Biochemist: The target is an SH3 domain-containing protein from Streptomyces: MLGATVLTLGTILAATPVAGATDTVARDGRPAVENRGDFAVERSFTTWATNVNVRHNNADYARCNNSPSVANCPNVRGKVNPGESFEAWCQKRGSQTVGGNPYWVYIIRPNFSGWMASYYVDYPDHVLPDTPFC

The starting design is an antibody Fv, numbered sequentially along each chain: VH: QVQLVQSGAEVKKPGSSVKVSCKASGGTSKRVAVHWVRQAPGQGLEYLGYIVASLEFTNYNEKFKGRVTITADKSTSTAYMELSSLRSEDTAVYYCARSKFRFPLEAFAYWGQGTMVTVSS VL: DVVMTQSPLSLPVTLGQPASISCRSSQSLLFFSGNNLLYWFQQRPGQSPRRLIYKASNRDSGVPDRFSGSGSGTDFTLKISRVEAEDVGVYYCMQGLGARYTFGQGTKLEIK

This is the structural model for those sequences.
Amino acid sequence: MLGATVLTLGTILAATPVAGATDTVARDGRPAVENRGDFAVERSFTTWATNVNVRHNNADYARCNNSPSVANCPNVRGKVNPGESFEAWCQKRGSQTVGGNPYWVYIIRPNFSGWMASYYVDYPDHVLPDTPFC
Amino acid sequence: QVQLVQSGAEVKKPGSSVKVSCKASGGTSKRVAVHWVRQAPGQGLEYLGYIVASLEFTNYNEKFKGRVTITADKSTSTAYMELSSLRSEDTAVYYCARSKFRFPLEAFAYWGQGTMVTVSS
Amino acid sequence: DVVMTQSPLSLPVTLGQPASISCRSSQSLLFFSGNNLLYWFQQRPGQSPRRLIYKASNRDSGVPDRFSGSGSGTDFTLKISRVEAEDVGVYYCMQGLGARYTFGQGTKLEIK
Repeated sequence: MLGATVLTLGTILAATPVAGATDTVARDGRPAVENRGDFAVERSFTTWATNVNVRHNNADYARCNNSPSVANCPNVRGKVNPGESFEAWCQKRGSQTVGGNPYWVYIIRPNFSGWMASYYVDYPDHVLPDTPFC
Repeated sequence: QVQLVQSGAEVKKPGSSVKVSCKASGGTSKRVAVHWVRQAPGQGLEYLGYIVASLEFTNYNEKFKGRVTITADKSTSTAYMELSSLRSEDTAVYYCARSKFRFPLEAFAYWGQGTMVTVSS
Repeated sequence: DVVMTQSPLSLPVTLGQPASISCRSSQSLLFFSGNNLLYWFQQRPGQSPRRLIYKASNRDSGVPDRFSGSGSGTDFTLKISRVEAEDVGVYYCMQGLGARYTFGQGTKLEIK
């Protein structure tokens, strides 16, 4: 399968089988990150695939945010590779299913943010732990 | 410590639009959300949506999809809520509220004074 | 689509007596991290709402310790140990789970 939901400039990535996510999520669903004060739970993830596109819509944020997909989020803001951690801000079902996973996650890197198909997150389930829905 | 100051009351005709501003003073923290909530006379609170300006992220209550637009100007620390195709049932006090810390687990720590929007013919 | 139901909707109380307000959600508010995403707000007559309690039981700075929140999952309670005249107003619970925040109907607290 081509990386149909992960598009790089001029490159189509094949989807590879999901590597098992590390057991970084405790059985109670809490991340390993220490809770700081009243309101600080951040979740870091990695990807199992290379050159995963992180997308937005520079002309129409709402179209992209309301229903994430390659079509609604045509602009690539950046790419992530294995070993490059990112923060999950929130997740939701998009209008495009990737690898059988209908969820997309809004992710944050130091120099860009945007939507990524959750299929490429290195985690065994469709819904990410400690990541609120938006 | 953070103060949210909203624009003044507005009287509007049905079918028009209104744009309410919400300016924050005393804070410029990244990744905070500005939320919009309304309250019709004698009624409870109803959520409209939010923006996280630093992330270029908006989310809207589906009930208002297509009529509400939330924007922000980071240079002035001001968020805006625009409601189009106004109806008499949109008459309400419109509030902005802001998180104190990083959204999404904390919300609604600070509230604006409210903006009365009256829709009448 | 999380429905928040408050009880009672009207609460007359004698000064100095305790008051209790119930809030029930149509689904669990216990988030993956173990936090109950439930908030309580106070709205005094003619004023904006003010946050009292976050994460079900944590009092905001400047909120008197006579206010306390408790509960988990779907059932939550706001208690005022001794009602004072300044406590008159409407109290709302709100769920913070997911993308769409929803409020309870409100409980109007009045002094008898």

How does it sit on the target?

Structural biologist: The predictions give it no reliable placement, so I cannot assign it contacts. Every structure and outcome here is computed, and none comes from an assay. Each variant is built on and compared with the reference, the best design so far.

Biochemist: What happens with VL G34->A, in CDR-L1?

Structural biologist: The glycine has no assignable partner, and predicted binding is about the same. With the added methyl group, the Fv still has no settled position.

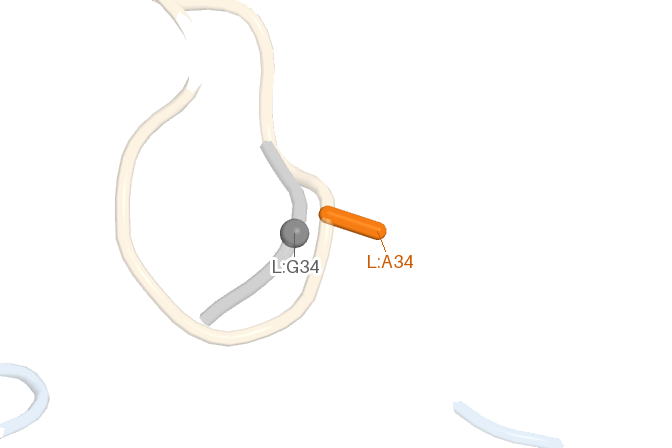
VL G34->A, with no target residue near enough to draw; close-ups show old side chains in gray, new ones in orange and target residues in blue. The close-ups each come from a single predicted structure, whose polar contacts are dashed; the description keeps to bonds found in a majority of the models.

Biochemist: And VH V52->P, in CDR-H2?

Structural biologist: The valine's contacts are also unknown. The mutation is predicted to impair binding. Proline restricts the backbone and removes an amide hydrogen, which might disturb the loop, but there is no dependable pose to confirm that.

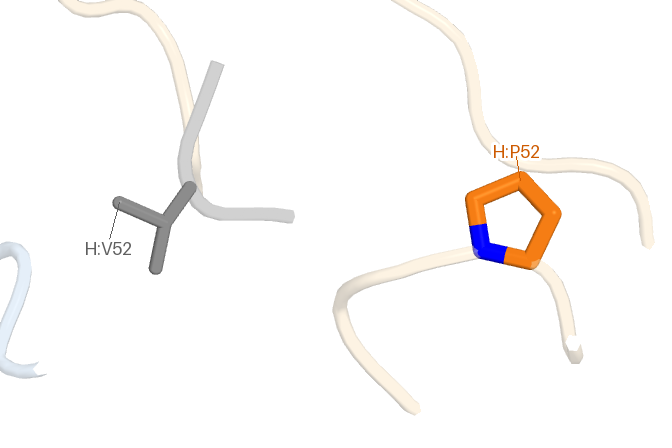
VH V52->P, with no target residue close enough to show.

Biochemist: What about VH R31->Y + VH L105->A?

Structural biologist: These lie in CDR-H1 and CDR-H3, again without defined partners. Predicted binding hardly changes. The placement remains uncertain, so this says little about either position.

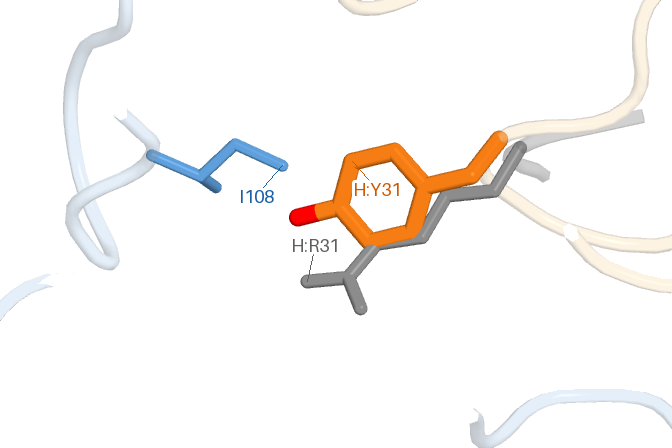
VH R31->Y, shown with target I108.

Biochemist: What does VH E106->D do in CDR-H3?

Structural biologist: The glutamate cannot be placed against the target. With aspartate, predicted binding is stronger, and this becomes the reference. The Fv now adopts a well-defined pose, with VH D106 against target F39. The charge is unchanged, so the shorter side chain probably lets the loop fit better.

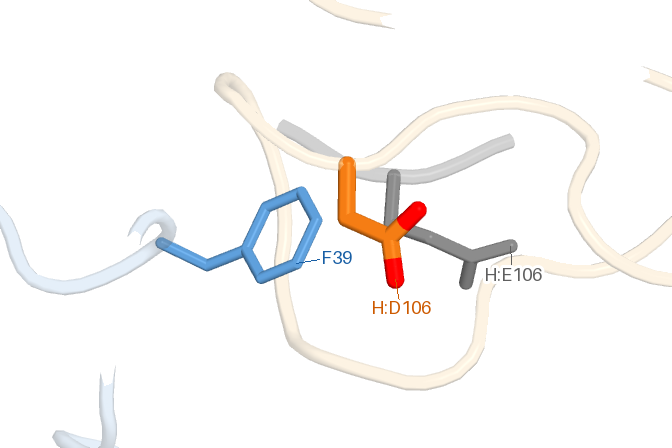
VH E106->D beside target F39.

Biochemist: How about VH T58->I, in CDR-H2?

Structural biologist: The threonine hydrogen-bonds to target N65 through both backbone and side chain. Isoleucine is predicted to improve binding and is carried forward. It keeps the backbone bond and rests against target Y61 and A62. That nonpolar packing seems to outweigh losing the hydroxyl, along with contacts elsewhere to target R43 and between VH V52 and target W89.

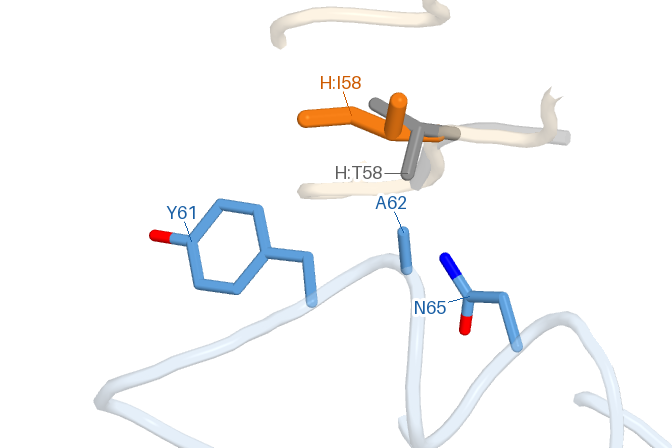
VH T58->I with target Y61, A62 and N65.

Biochemist: And VH S99->E + VL A99->G?

Structural biologist: The CDR-H3 serine has no steady contact, while the CDR-L3 alanine touches target C134 and shares a backbone hydrogen bond with it. Predicted binding stays level. The glutamate finds no partner, and the glycine only grazes target F133 and C134. The pose shifts, and gains such as a backbone bond from VH L55 to target S113 may offset the losses.

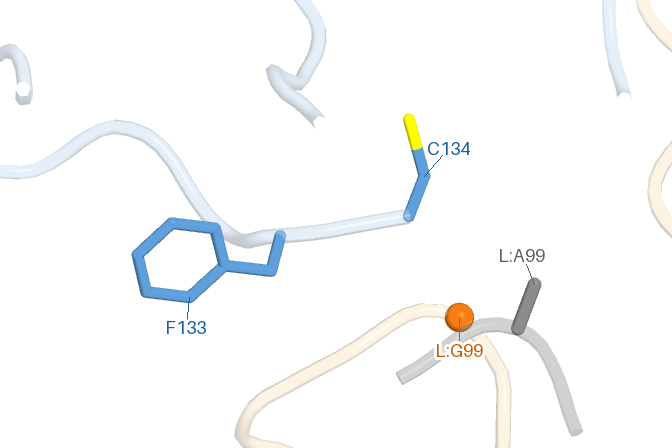
VL A99->G near target F133 and C134.

Biochemist: What of VH F101->Y?

Structural biologist: This CDR-H3 ring lies against target N35 and F39. Adding a hydroxyl leaves predicted binding much the same. Tyrosine meets target R36 and F39, suggesting that either aromatic ring serves.

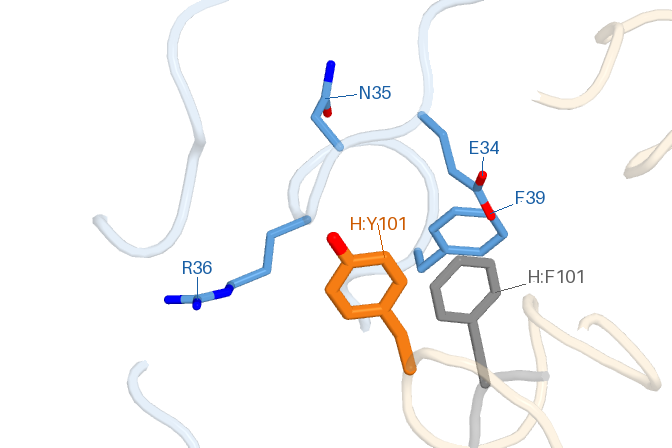
VH F101->Y with target E34, N35, R36 and F39.

Biochemist: What follows from VH V52->I + VH L105->D?

Structural biologist: The valine has no consistent contact in the reference, but the leucine nestles among target F39, V41 and P132. Predicted binding is far weaker, and the defined pose is lost. Putting a carboxylate into that hydrophobic patch is the likely cause, though the two mutations are not separated.

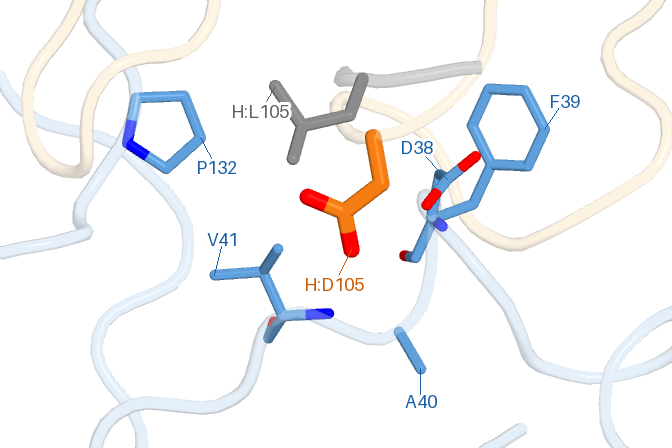
VH L105->D, overlaid on the reference pose, with target F39, V41 and P132.

Biochemist: And VH F57->M + VL F32->I?

Structural biologist: VH F57 touches target N65, C90, Y106, W115 and C134, and VL F32 touches target L128, P129 and D130. There is little change in predicted binding. In a shifted pose, methionine keeps target N65, Y106 and W115, and isoleucine keeps target D130. Apparently neither ring is indispensable.

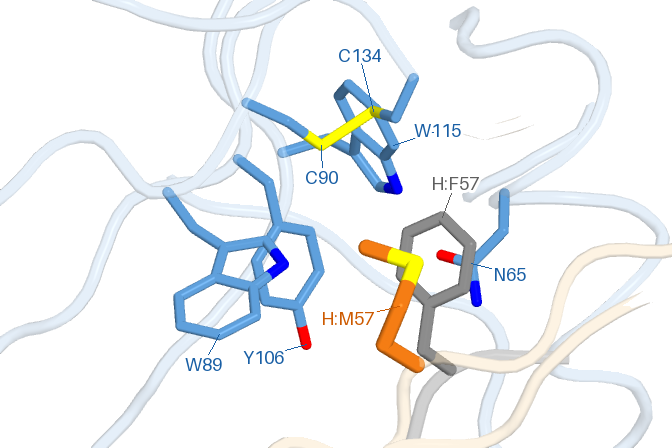
VH F57->M among target N65, W89, C90, Y106, W115 and C134.

Biochemist: What about VH R102->L + VH F103->W, in CDR-H3?

Structural biologist: The arginine forms salt bridges with target E42 and E87, and both binder residues contact target W89. Predicted binding is comparable to the reference. Leucine only brushes target F39 and W89, and tryptophan target P132. The pose moves and VH V52 reaches target W89, but the contacts do not really explain why so much loss is tolerated.

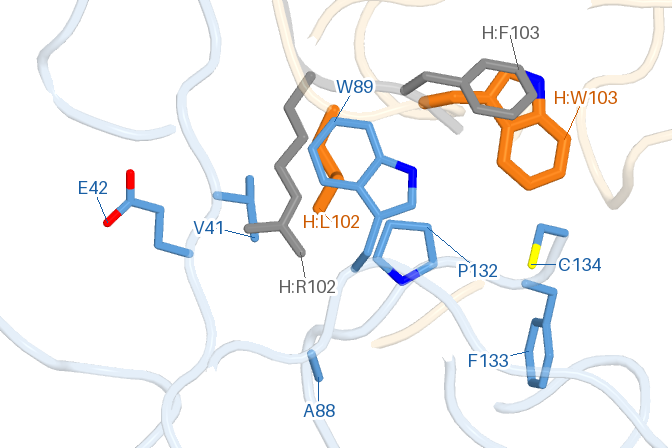
VH R102->L + VH F103->W with target E42, W89 and P132.

Biochemist: How does VL Y54->P fare?

Structural biologist: This framework tyrosine hydrogen-bonds to target D38 and leans on both that residue and target F39. Predicted binding holds about steady. Proline retains the F39 contact, and as the Fv shifts, VL K55 joins it and VH R102 bonds to the backbone of target V41, perhaps compensating.

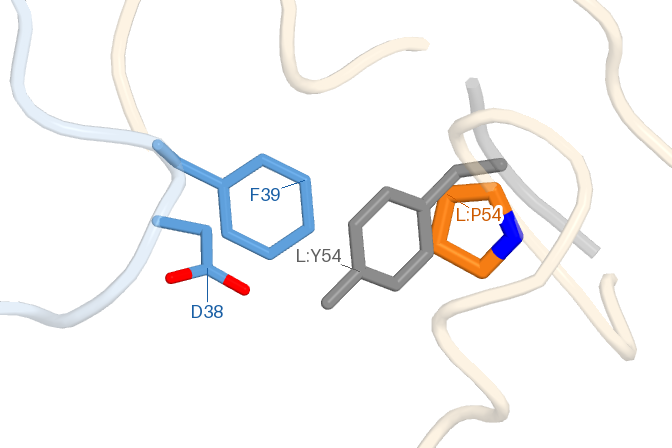
VL Y54->P beside target D38 and F39.

Biochemist: And VH L105->F?

Structural biologist: That is the leucine against target F39, V41 and P132. The mutation is predicted to be roughly neutral. The pose adjusts, and phenylalanine touches only target F39. Staying hydrophobic may be enough, with no benefit from extra bulk.

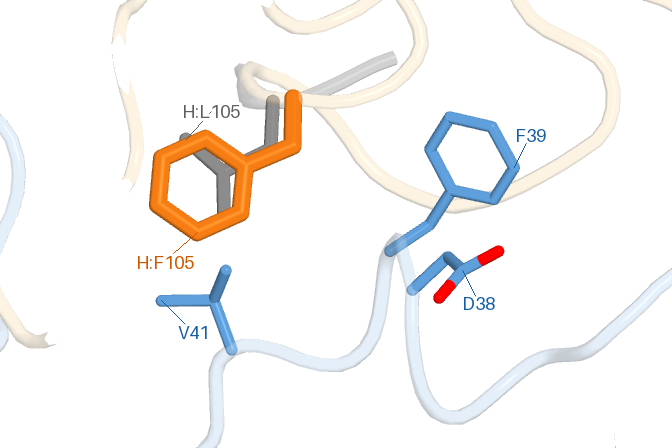
VH L105->F with target D38, F39 and V41.

Biochemist: What happens with VH D106->N + VL F32->L?

Structural biologist: The aspartate sits against target F39, and the phenylalanine along target L128, P129 and D130. This pair is predicted to impair binding severely, leaving no reliable pose. Since isoleucine is tolerated at VL 32, I suspect the lost charge at VH 106. No salt bridge to the target explains that, however, and the mutation is not isolated.

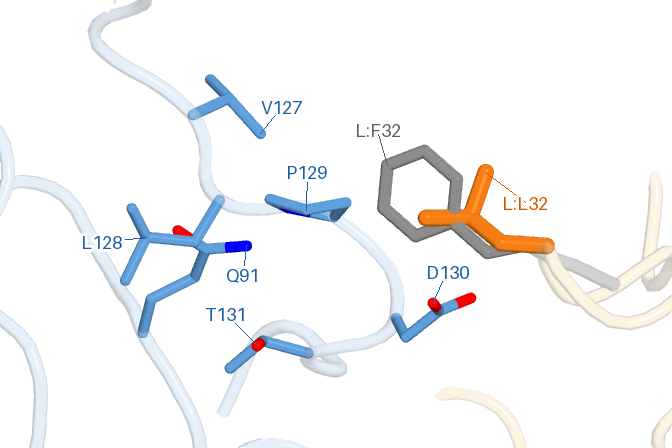
VL F32->L with target L128, P129 and D130.

Biochemist: And VH R31->Y + VL F32->S?

Structural biologist: The arginine pairs with target E87 and touches target W89, while the phenylalanine covers that same L128 to D130 stretch. Predicted binding is stronger, and both mutations enter the reference. Tyrosine lies against target W89 and I108, and serine scarcely reaches target D130. Elsewhere, VH L55 gains contact with target Y106. An aromatic ring may suit this hydrophobic surface once the Fv has a settled pose, but neither mutation can take sole credit.

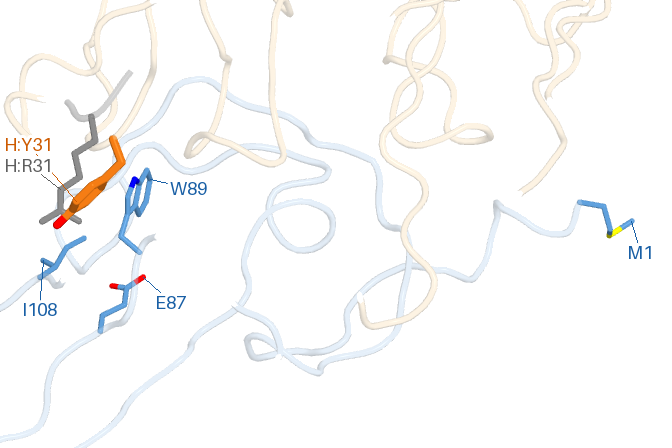
VH R31->Y with target E87, W89 and I108.

Biochemist: What does VL F31->T do, in CDR-L1?

Structural biologist: The ring spans target D130, T131 and P132. With threonine, predicted binding is much weaker. The new residue makes no lasting contact, and the pose shifts. It is probably too short to replace a broad ring lying against that proline-containing loop.

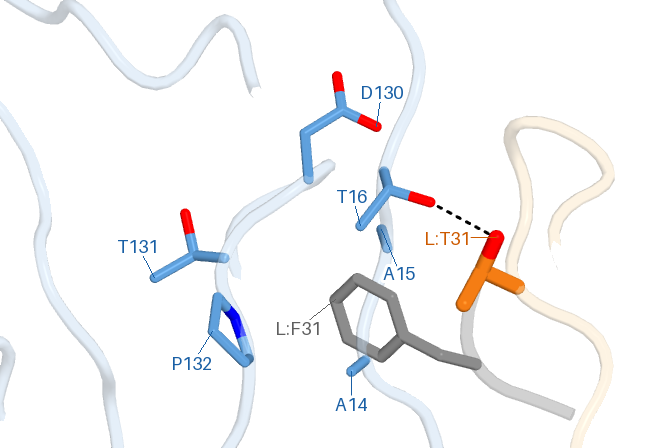
VL F31->T with target D130, T131 and P132.

Biochemist: How about VH E56->V, in CDR-H2?

Structural biologist: The glutamate forms a salt bridge with target R77, touches and hydrogen-bonds to target Y61, and makes backbone bonds to target H56 and N65. Valine is predicted to impair binding. Only the packing against Y61 survives, so this site appears to favor a carboxylate and its polar network.

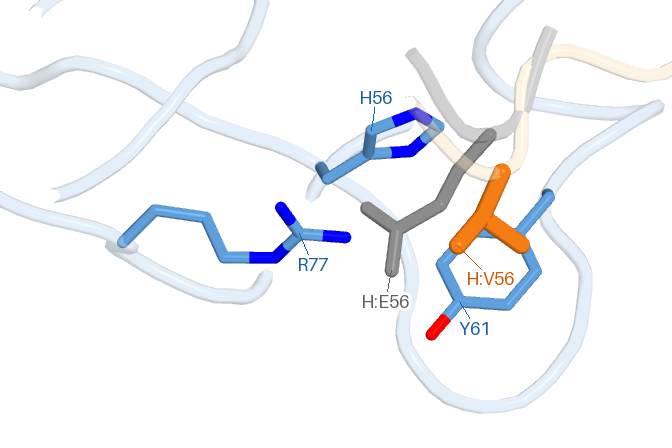
VH E56->V with target H56, Y61 and R77.

Biochemist: And VL G98->E + VL R100->P, in CDR-L3?

Structural biologist: The glycine lightly touches target F133 and C134, and the arginine has no stable partner. The pair is predicted to improve binding and is kept. Glutamate merely skims target F133, and proline makes no steady contact, so the effect is probably indirect, perhaps through loop shape. In the shifted pose, VH V52 and VH F57 meet target W89 as VH Y31 and VH R102 leave it, and VH N59 hydrogen-bonds to target N66.

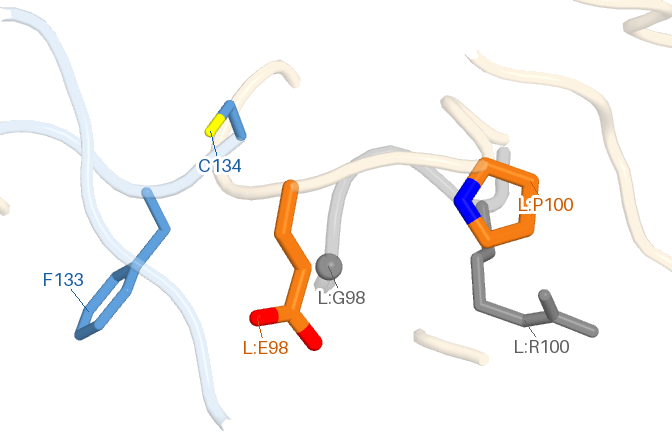
VL G98->E + VL R100->P near target F133 and C134.

Biochemist: Which design is best overall?

Structural biologist: That last variant, whose predicted binding is far stronger than the start's, with a confidently modelled interface. It carries VH R31->Y + VH T58->I + VH E106->D + VL F32->S + VL G98->E + VL R100->P.

Its sequence is: VH: QVQLVQSGAEVKKPGSSVKVSCKASGGTSKYVAVHWVRQAPGQGLEYLGYIVASLEFINYNEKFKGRVTITADKSTSTAYMELSSLRSEDTAVYYCARSKFRFPLDAFAYWGQGTMVTVSS VL: DVVMTQSPLSLPVTLGQPASISCRSSQSLLFSSGNNLLYWFQQRPGQSPRRLIYKASNRDSGVPDRFSGSGSGTDFTLKISRVEAEDVGVYYCMQGLEAPYTFGQGTKLEIK

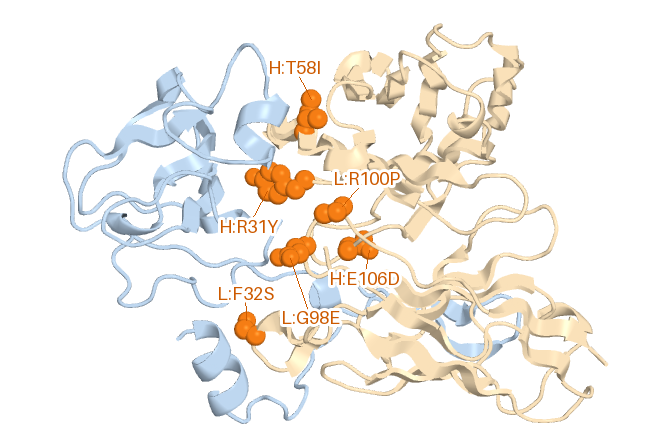
The final complex, with the target pale blue, the binder pale orange and side chains that differ from the start as orange spheres.

Biochemist: So what does this target want from a binder?

Structural biologist: The predictions favor hydrophobic packing supported by specific acidic residues. Around target F39 and V41, they prefer aspartate at VH 106 and a nonpolar side chain at VH 105, and accept either ring tried at VH 101. Near target Y61, they favor isoleucine at VH 58 and glutamate at VH 56, which reaches target R77. The target surface formed by W89, Y106 and I108 is covered by nonpolar and aromatic residues, including VH Y31, VH L55, VH F57 and VH F103. The target loop around P132 favors a large ring at VL 31.

The predictions argue against a small polar residue at VL 31, valine at VH 56 and proline at VH 52. Less certainly, because the evidence comes from paired mutations, they also disfavor adding a negative charge at VH 105 or removing the one at VH 106.